# Nanobody mutations at the surface of a DUF695 domain-containing protein

A leucine at the very end of the chain was the most distinctive residue of this site on the target, a DUF695 domain-containing protein from Hymenobacter. In the starting model, side chains from all three CDRs and the framework of a 119-residue nanobody converged on it. All structures and binding outcomes described here were computed, not measured.

Target sequence: MKYICKLFLLLLLPLSSCFWGSEFEEKHITGKYYTSGYEHWQQPMSAVYLYFKETDDEVSEALIPEMLEAVGANERNIVLKGFGENHYYIARIVSDADRNTARKNILGPLDKSTFYQKLRQMNGDTALCFTHHYQML

Starting nanobody: QVKLEESGGGLVQAGRSLRLSCAASEHTSSLMAMGWFRQAPGKERESVAVINVVSDYTSYADSVKGRFTISRDNAKKTLYLQMNSLKPEDTAVYYCAALTFPGRPTLSWGQGTQVTVSS

Residues are numbered sequentially along each chain, without an antibody numbering scheme. Each mutant was built on the best design up to that point, called the parent, and compared with it. All mutations were in the binder.

At the start, binder A33, F37, V50 and L99 surrounded that terminal leucine, target L137. CDR2 lay along target F83, G84, H87 and M136, while CDR3 reached target F24, Y38 and Y49. Binder M32, in CDR1, met Y49 as well.

## CDR2 at target F83 and G84, with the CDR3 loop

The predicted outcome of Y57F with R104G was a large loss of binding. In the parent, binder Y57 in CDR2 rested against target F83, G84 and M136, and binder R104 in CDR3 lay against target F24. The mutant could not be placed reliably on the target, so its contacts were unknown. It lacked both the tyrosine hydroxyl and the entire arginine side chain, and their effects could not be separated. The starting design remained the parent.

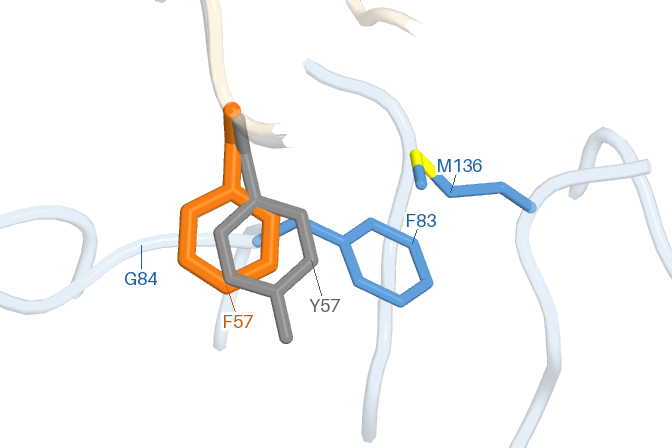
Y57F, laid onto the parent's pose beside target F83, G84 and M136, with the old side chain in gray, the new one in orange and target residues in blue. Only one of the repeated predictions is pictured each time, with dashes for its possible hydrogen bonds; a bond that most other predictions lack is treated as absent in the text.

With Y57M and G103F, the complex was predicted to form less readily. Binder M57 still reached target F83 and G84 but lost M136. In CDR3, G103 had only grazed target Y51, S60 and E61, whereas F103 met target V59, and framework R45 picked up target W20. A flexible methionine may have covered less surface than the tyrosine ring, although replacing a loop glycine could also have strained CDR3. Neither mutation was kept.

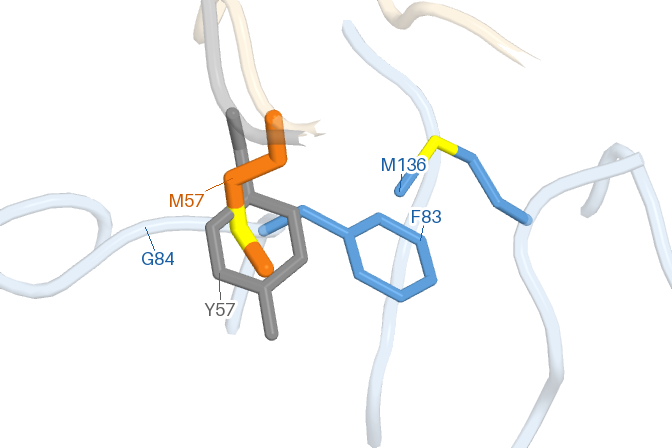
Y57M shown with target F83, G84 and M136.

## CDR1 at target Y49

For M32N, the prediction was that binding improved. Binder M32 had made packing contacts with target Y49 and P65. The shorter N32 gave up P65 but stayed against Y49 and added a hydrogen bond to it. Three contacts also appeared nearby: binder N52 with target M136, V54 with target E66, and F101 with target P65. A tyrosine offers a hydroxyl as well as a ring, so a small polar partner plausibly suited it better and let the neighboring loops settle closer. This mutant became the parent.

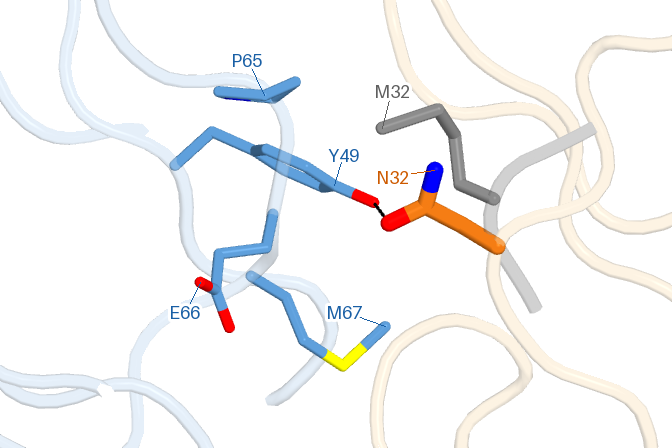
M32N shown with target Y49, P65, E66 and M67.

## The CDR2 turn and the rim of CDR1

Computationally, the binder carrying S55P bound far less well than the parent. Binder S55, in CDR2, had hydrogen-bonded to the backbone of target F83 and leaned on target H87. Proline kept only the H87 contact. Binder V54 also lost target E66 and F101 lost target A62 and P65, although L107 gained packing and a backbone hydrogen bond with target Y38. Proline has no hydrogen-bond donor and restricts the backbone, so it probably both removed an anchor and distorted the turn. It was discarded.

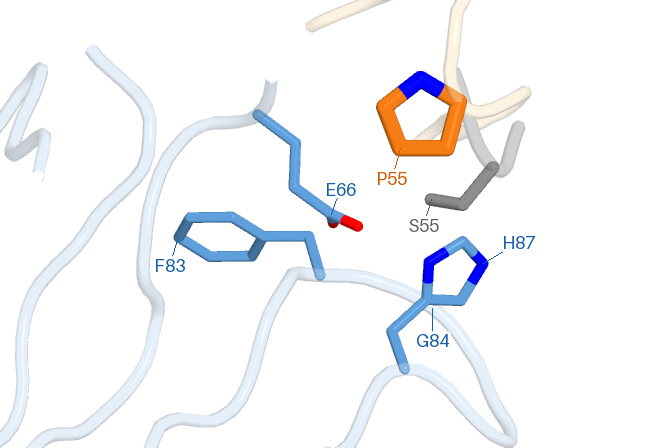
S55P shown with target E66, F83, G84 and H87.

The computed effect of Y57L on binding was unfavorable. Of the tyrosine's three target partners, F83, G84 and M136, leucine retained only F83, and binder S55 slipped off target H87. Together with the methionine mutant, this suggested that an aliphatic side chain could not span the patch as the tyrosine did. Y57 was retained.

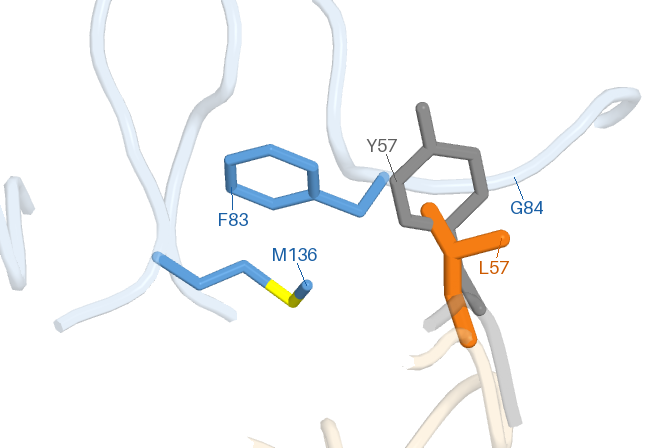
Y57L shown with target F83, G84 and M136.

The modelled outcome of N32D with L107I was essentially no change. Binder D32 preserved the hydrogen bond to target Y49, while its packing moved from Y49 to target M67. In CDR3, I107 touched target L137 just as L107 had in the parent. The contacts of binder V54 with target E66 and of F101 with target P65 disappeared, at no evident net cost. The result was consistent with position 32 needing a short hydrogen-bonding group, whether neutral or acidic. The parent was unchanged.

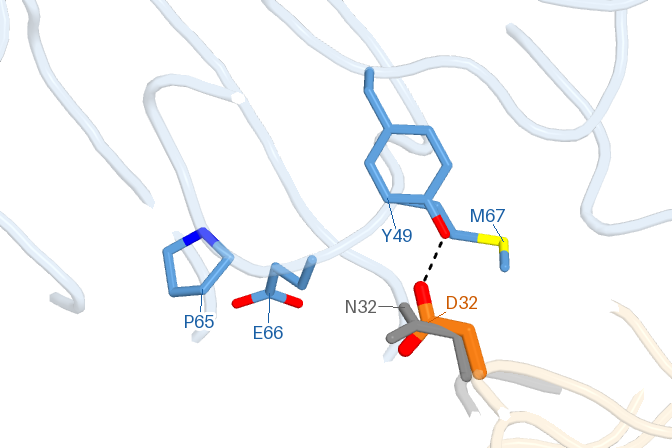
N32D shown with target Y49, P65, E66 and M67.

With S55A, the complex was expected to form less readily. Alanine still touched target H87 but could not hydrogen-bond to the backbone of target F83. Farther away, binder A33 and L107 lost target L137, while L99 gained target M67. Because this mutation removed only a hydroxyl, it was the cleanest evidence that the serine's hydrogen bond mattered. The milder loss than with proline also suggested that proline had carried an extra backbone penalty. S55 stayed.

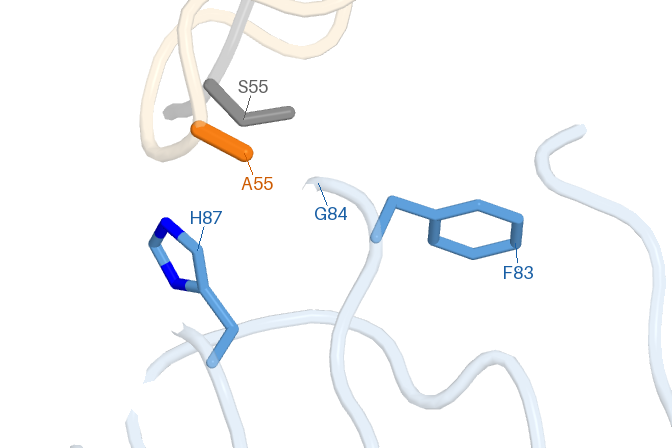
S55A shown with target F83, G84 and H87.

For N52Q, modelling indicated that binding worsened. Binder N52, in CDR2, had sat against target M136. Glutamine, one methylene longer, instead reached target M67, touching it and hydrogen-bonding to its backbone. Meanwhile binder S55 lost both its F83 hydrogen bond and its H87 contact, and A33 lost target L137. The new bond apparently came at the expense of a more useful arrangement of CDR2, and the mutation was dropped.

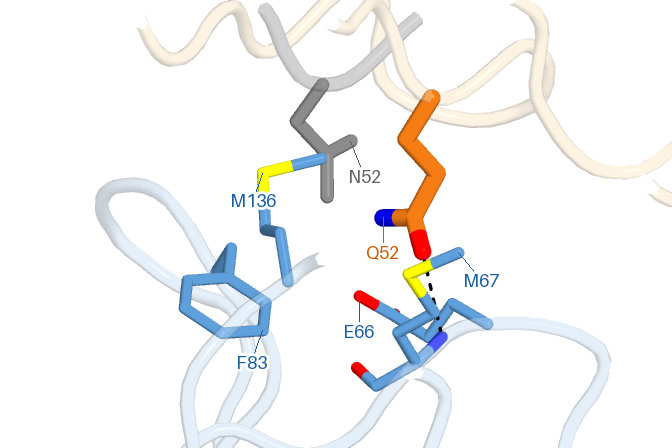
N52Q shown with target E66, M67, F83 and M136.

## The target's C-terminus and the aromatic face under CDR3

In the calculations, the binder carrying V50I and F101L compared favorably with the parent. Binder I50, in CDR2, met the same target residues as valine, M136 and L137, with one more carbon to fill the space. In CDR3, F101 had touched target Y49, A62 and P65, whereas L101 touched only Y49, and the adjacent P102 gained target E61. Snugger packing at the C-terminus or a better-seated CDR3 could have explained the gain, but neither mutation was tested alone. Both joined N32 in the new parent.

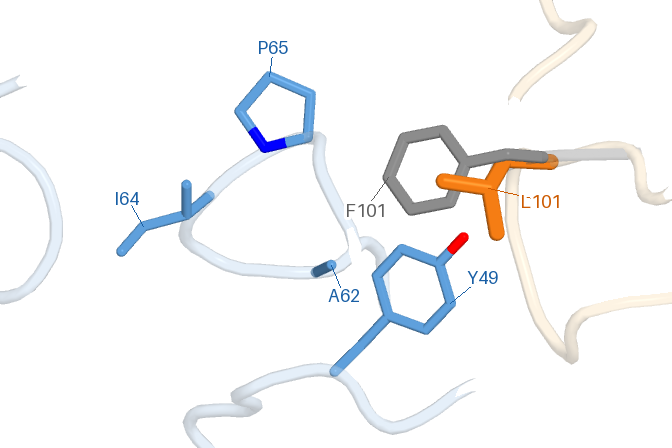
F101L shown with target Y49, A62, I64 and P65.

The predicted effect of S59Y on binding was neutral. Binder S59, in CDR2, only brushed target M136, and the much larger tyrosine did no more. Binder L101 gained a contact with target P65. The ring seemed to have been accommodated at the edge of the interface without finding a real partner, and it was not carried forward.

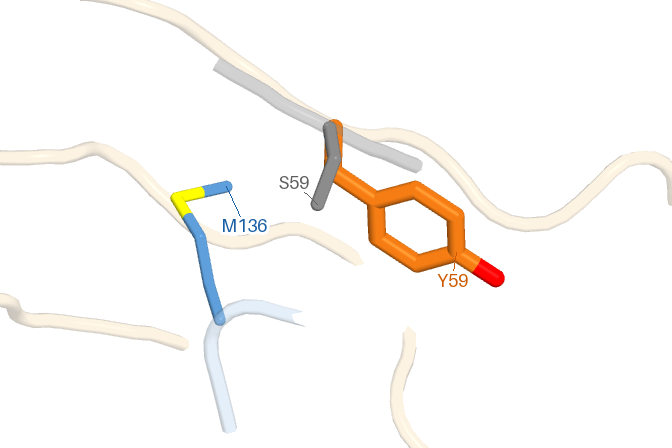
S59Y shown with target M136.

The computed outcome of I50L with P105E was a severe loss. Binder L50 kept the contacts with target M136 and L137. In CDR3, P105 had nestled against target F24 and Y49 while its backbone hydrogen-bonded to target Y38, and glutamate kept only that bond. New contacts with target P65, from binder N32 and L101, did not compensate. Exchanging a rigid, nonpolar ring for a charged chain among aromatic residues was the likelier cause, although I50L could have contributed. Both were discarded.

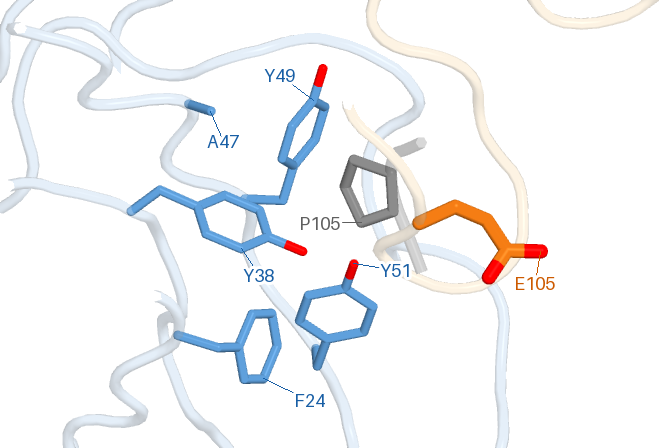
P105E shown with target F24, Y38, A47, Y49 and Y51.

With I50W and N52V, the modelled complex formed less readily. Binder W50 touched target L137 but no longer M136, and binder A33 and F37 both lost L137. V52 kept target M136 and added F83. Binder V54 moved from target E66 to H87, while S59 gained M136 and L101 gained P65. The bulky indole may have crowded its neighbors away from the terminal leucine, but the valine's share in the result was unknown. The parent stood.

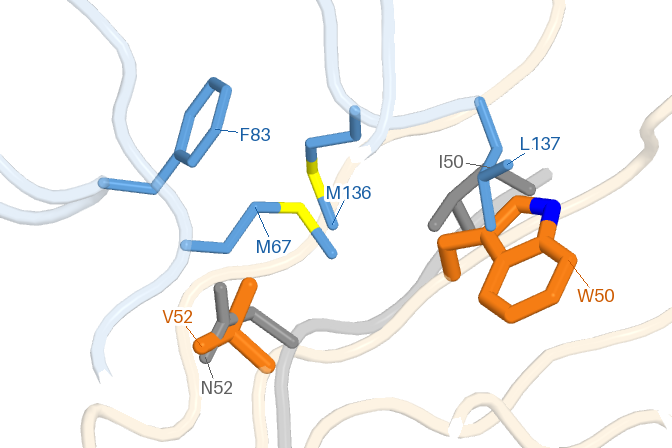
N52V and I50W shown with target M67, F83, M136 and L137.

For R104G with P105L, the prediction was that binding worsened sharply. In this parent, binder R104 lay against target F24 and hydrogen-bonded to target Y38, whereas G104 merely skimmed target Y51. L105 retained F24 but lost both the Y49 contact and the backbone bond to Y38. Binder A33 and L107 also came away from target L137. Removing a proline and introducing a glycine probably loosened CDR3 as well as stripping its contacts. Both mutants containing R104G fared very poorly, though neither isolated it. R104 and P105 were retained.

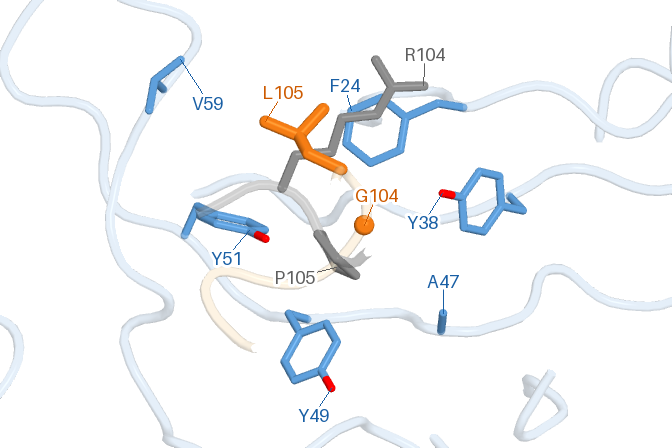
P105L and R104G shown with target F24, Y38, A47, Y49, Y51 and V59.

## CDR2 and CDR3 along target E61 to M67

Computationally, the binder carrying S55F and T58I bound much less favorably than the parent. Binder F55 lost the hydrogen bond to target F83 and lay against target P65, E66 and H87. In the same loop, I58 lost the threonine's faint contact with target M136. The whole pose shifted: binder N32 and V54 engaged target P65, Y57 traded target M136 for a hydrogen bond to E66, and A33 left L137. As with proline and alanine, position 55 lacked its hydroxyl, and the large ring may also have displaced the binder. The pair was not kept.

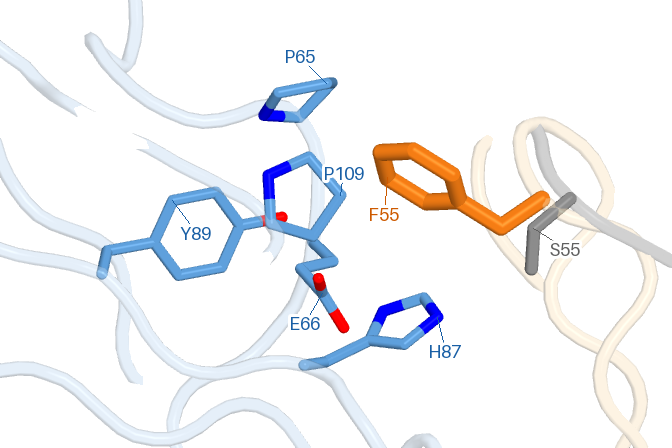
S55F, with the old binder laid onto the new pose, shown with target P65, E66, H87, Y89 and P109.

The modelled effect of T58N with L101Y on binding was unfavorable. Binder N58 had no persistent target contact, where threonine had grazed M136. Y101 kept target Y49 and added both packing and a backbone hydrogen bond at target A62. Binder R45 gained target W20 and L99 gained M67, but N32 lost its packing against Y49. That lost packing might have reflected crowding by the new ring, though the contacts did not clearly explain the result. The parent was unchanged.

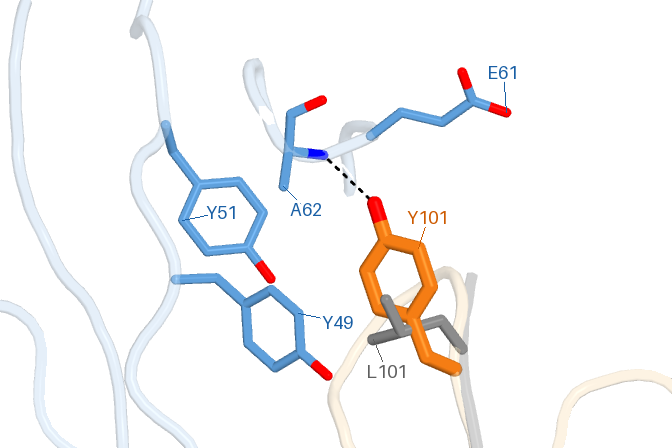
L101Y shown with target Y49, Y51, E61 and A62.

The predicted outcome of N52H with V54I was a large loss. Binder H52 hovered near target E66, M67, F83 and M136 without the asparagine's firm M136 contact. I54 touched target P65 in place of E66, and binder N32 and L101 also gained P65. Enlarging two nearby side chains may have upset the fit of CDR2, in keeping with the glutamine result at position 52. Neither mutation was carried forward.

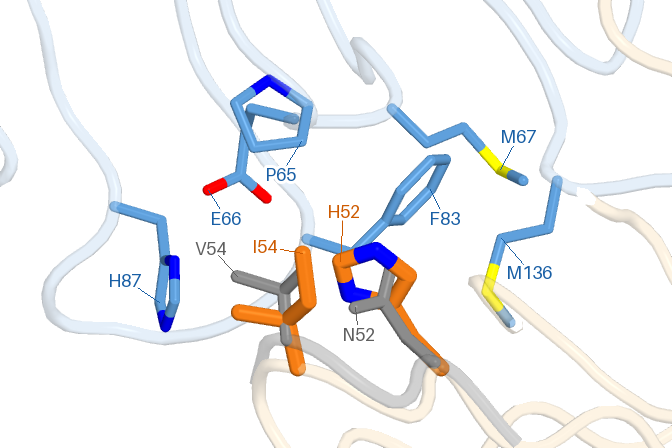
N52H and V54I shown with target P65, E66, M67, F83, H87 and M136.

## CDR1 and CDR2 around target Y49, M136 and L137

With N32K and A33F, the complex was predicted to form far less readily. In the parent, binder N32 hydrogen-bonded to target Y49 and rested against it, and A33 touched target L137. No dependable pose emerged for the mutant. A long cation and a large ring had replaced two small CDR1 residues, so crowding was plausible, but either mutation could have been responsible. Both were discarded.

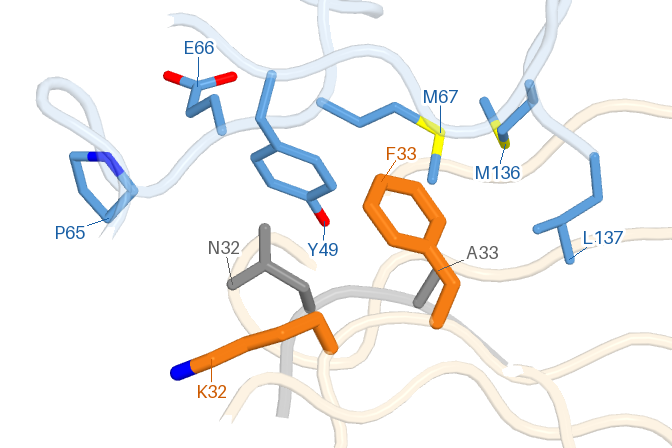
A33F and N32K shown with target Y49, P65, E66, M67, M136 and L137.

For S59L, the calculations indicated that binding worsened. Leucine turned the serine's glancing contact with target M136 into real packing, while binder P102 lost target E61. Since tyrosine had been tolerated here, size alone was not the problem, and the contacts offered no clear explanation. S59 was retained.

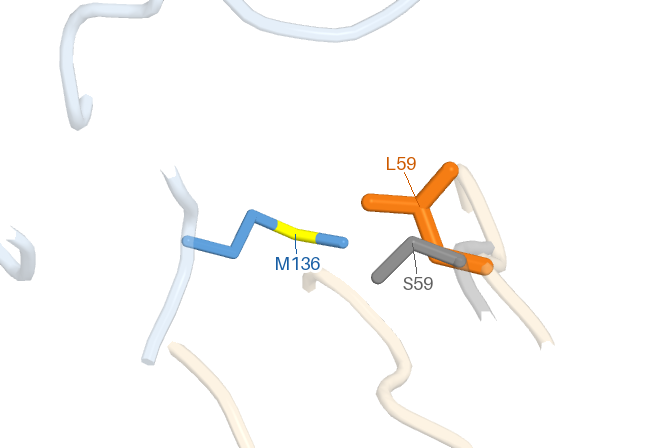
S59L shown with target M136.

## The complex as a whole

The best design carried M32N, V50I and F101L. It was predicted to bind far better than the starting nanobody, and its interface was modelled with confidence.

Final nanobody: QVKLEESGGGLVQAGRSLRLSCAASEHTSSLNAMGWFRQAPGKERESVAIINVVSDYTSYADSVKGRFTISRDNAKKTLYLQMNSLKPEDTAVYYCAALTLPGRPTLSWGQGTQVTVSS

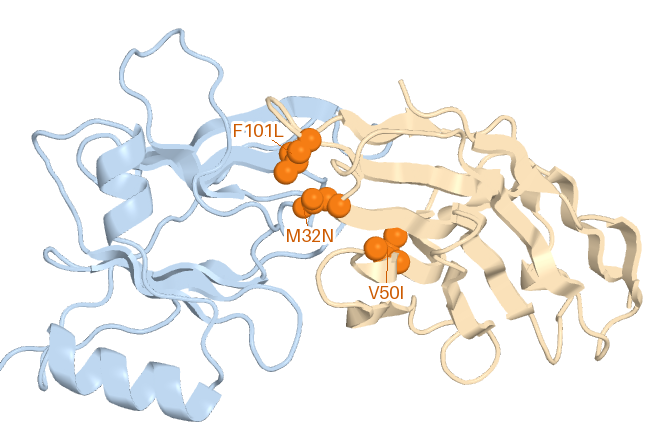
The whole final complex, with the target in pale blue, the binder in pale orange and the side chains that differ from the start as orange spheres.

## What the target wants from a binder

The predictions favored a close nonpolar fit around target M136 and L137. Binder A33, F37, I50, L99 and L107 enclosed L137, and I50, N52 and Y57 met M136. Mutants that put large aromatics at position 33 or 50 fared worse, although each carried a second mutation.

At target Y49, the models favored a short hydrogen-bonding residue at binder position 32, either asparagine or aspartate, with leucine at 101 alongside. Near target F83, they favored serine at 55 for its bond to the backbone, tyrosine at 57 to span F83, G84 and M136, and a compact asparagine at 52. On the aromatic face formed by target F24, Y38 and Y49, they favored keeping R104 and P105, which supplied packing and hydrogen bonds to Y38.

The changes to avoid, by these predictions, were removing the hydroxyl at 55, making 57 aliphatic, enlarging 52, and disrupting the arginine-proline pair in CDR3. Added contacts at the rim, as at positions 59 and 103, brought no predicted benefit, and a new hydrogen bond did not help when it displaced an established one.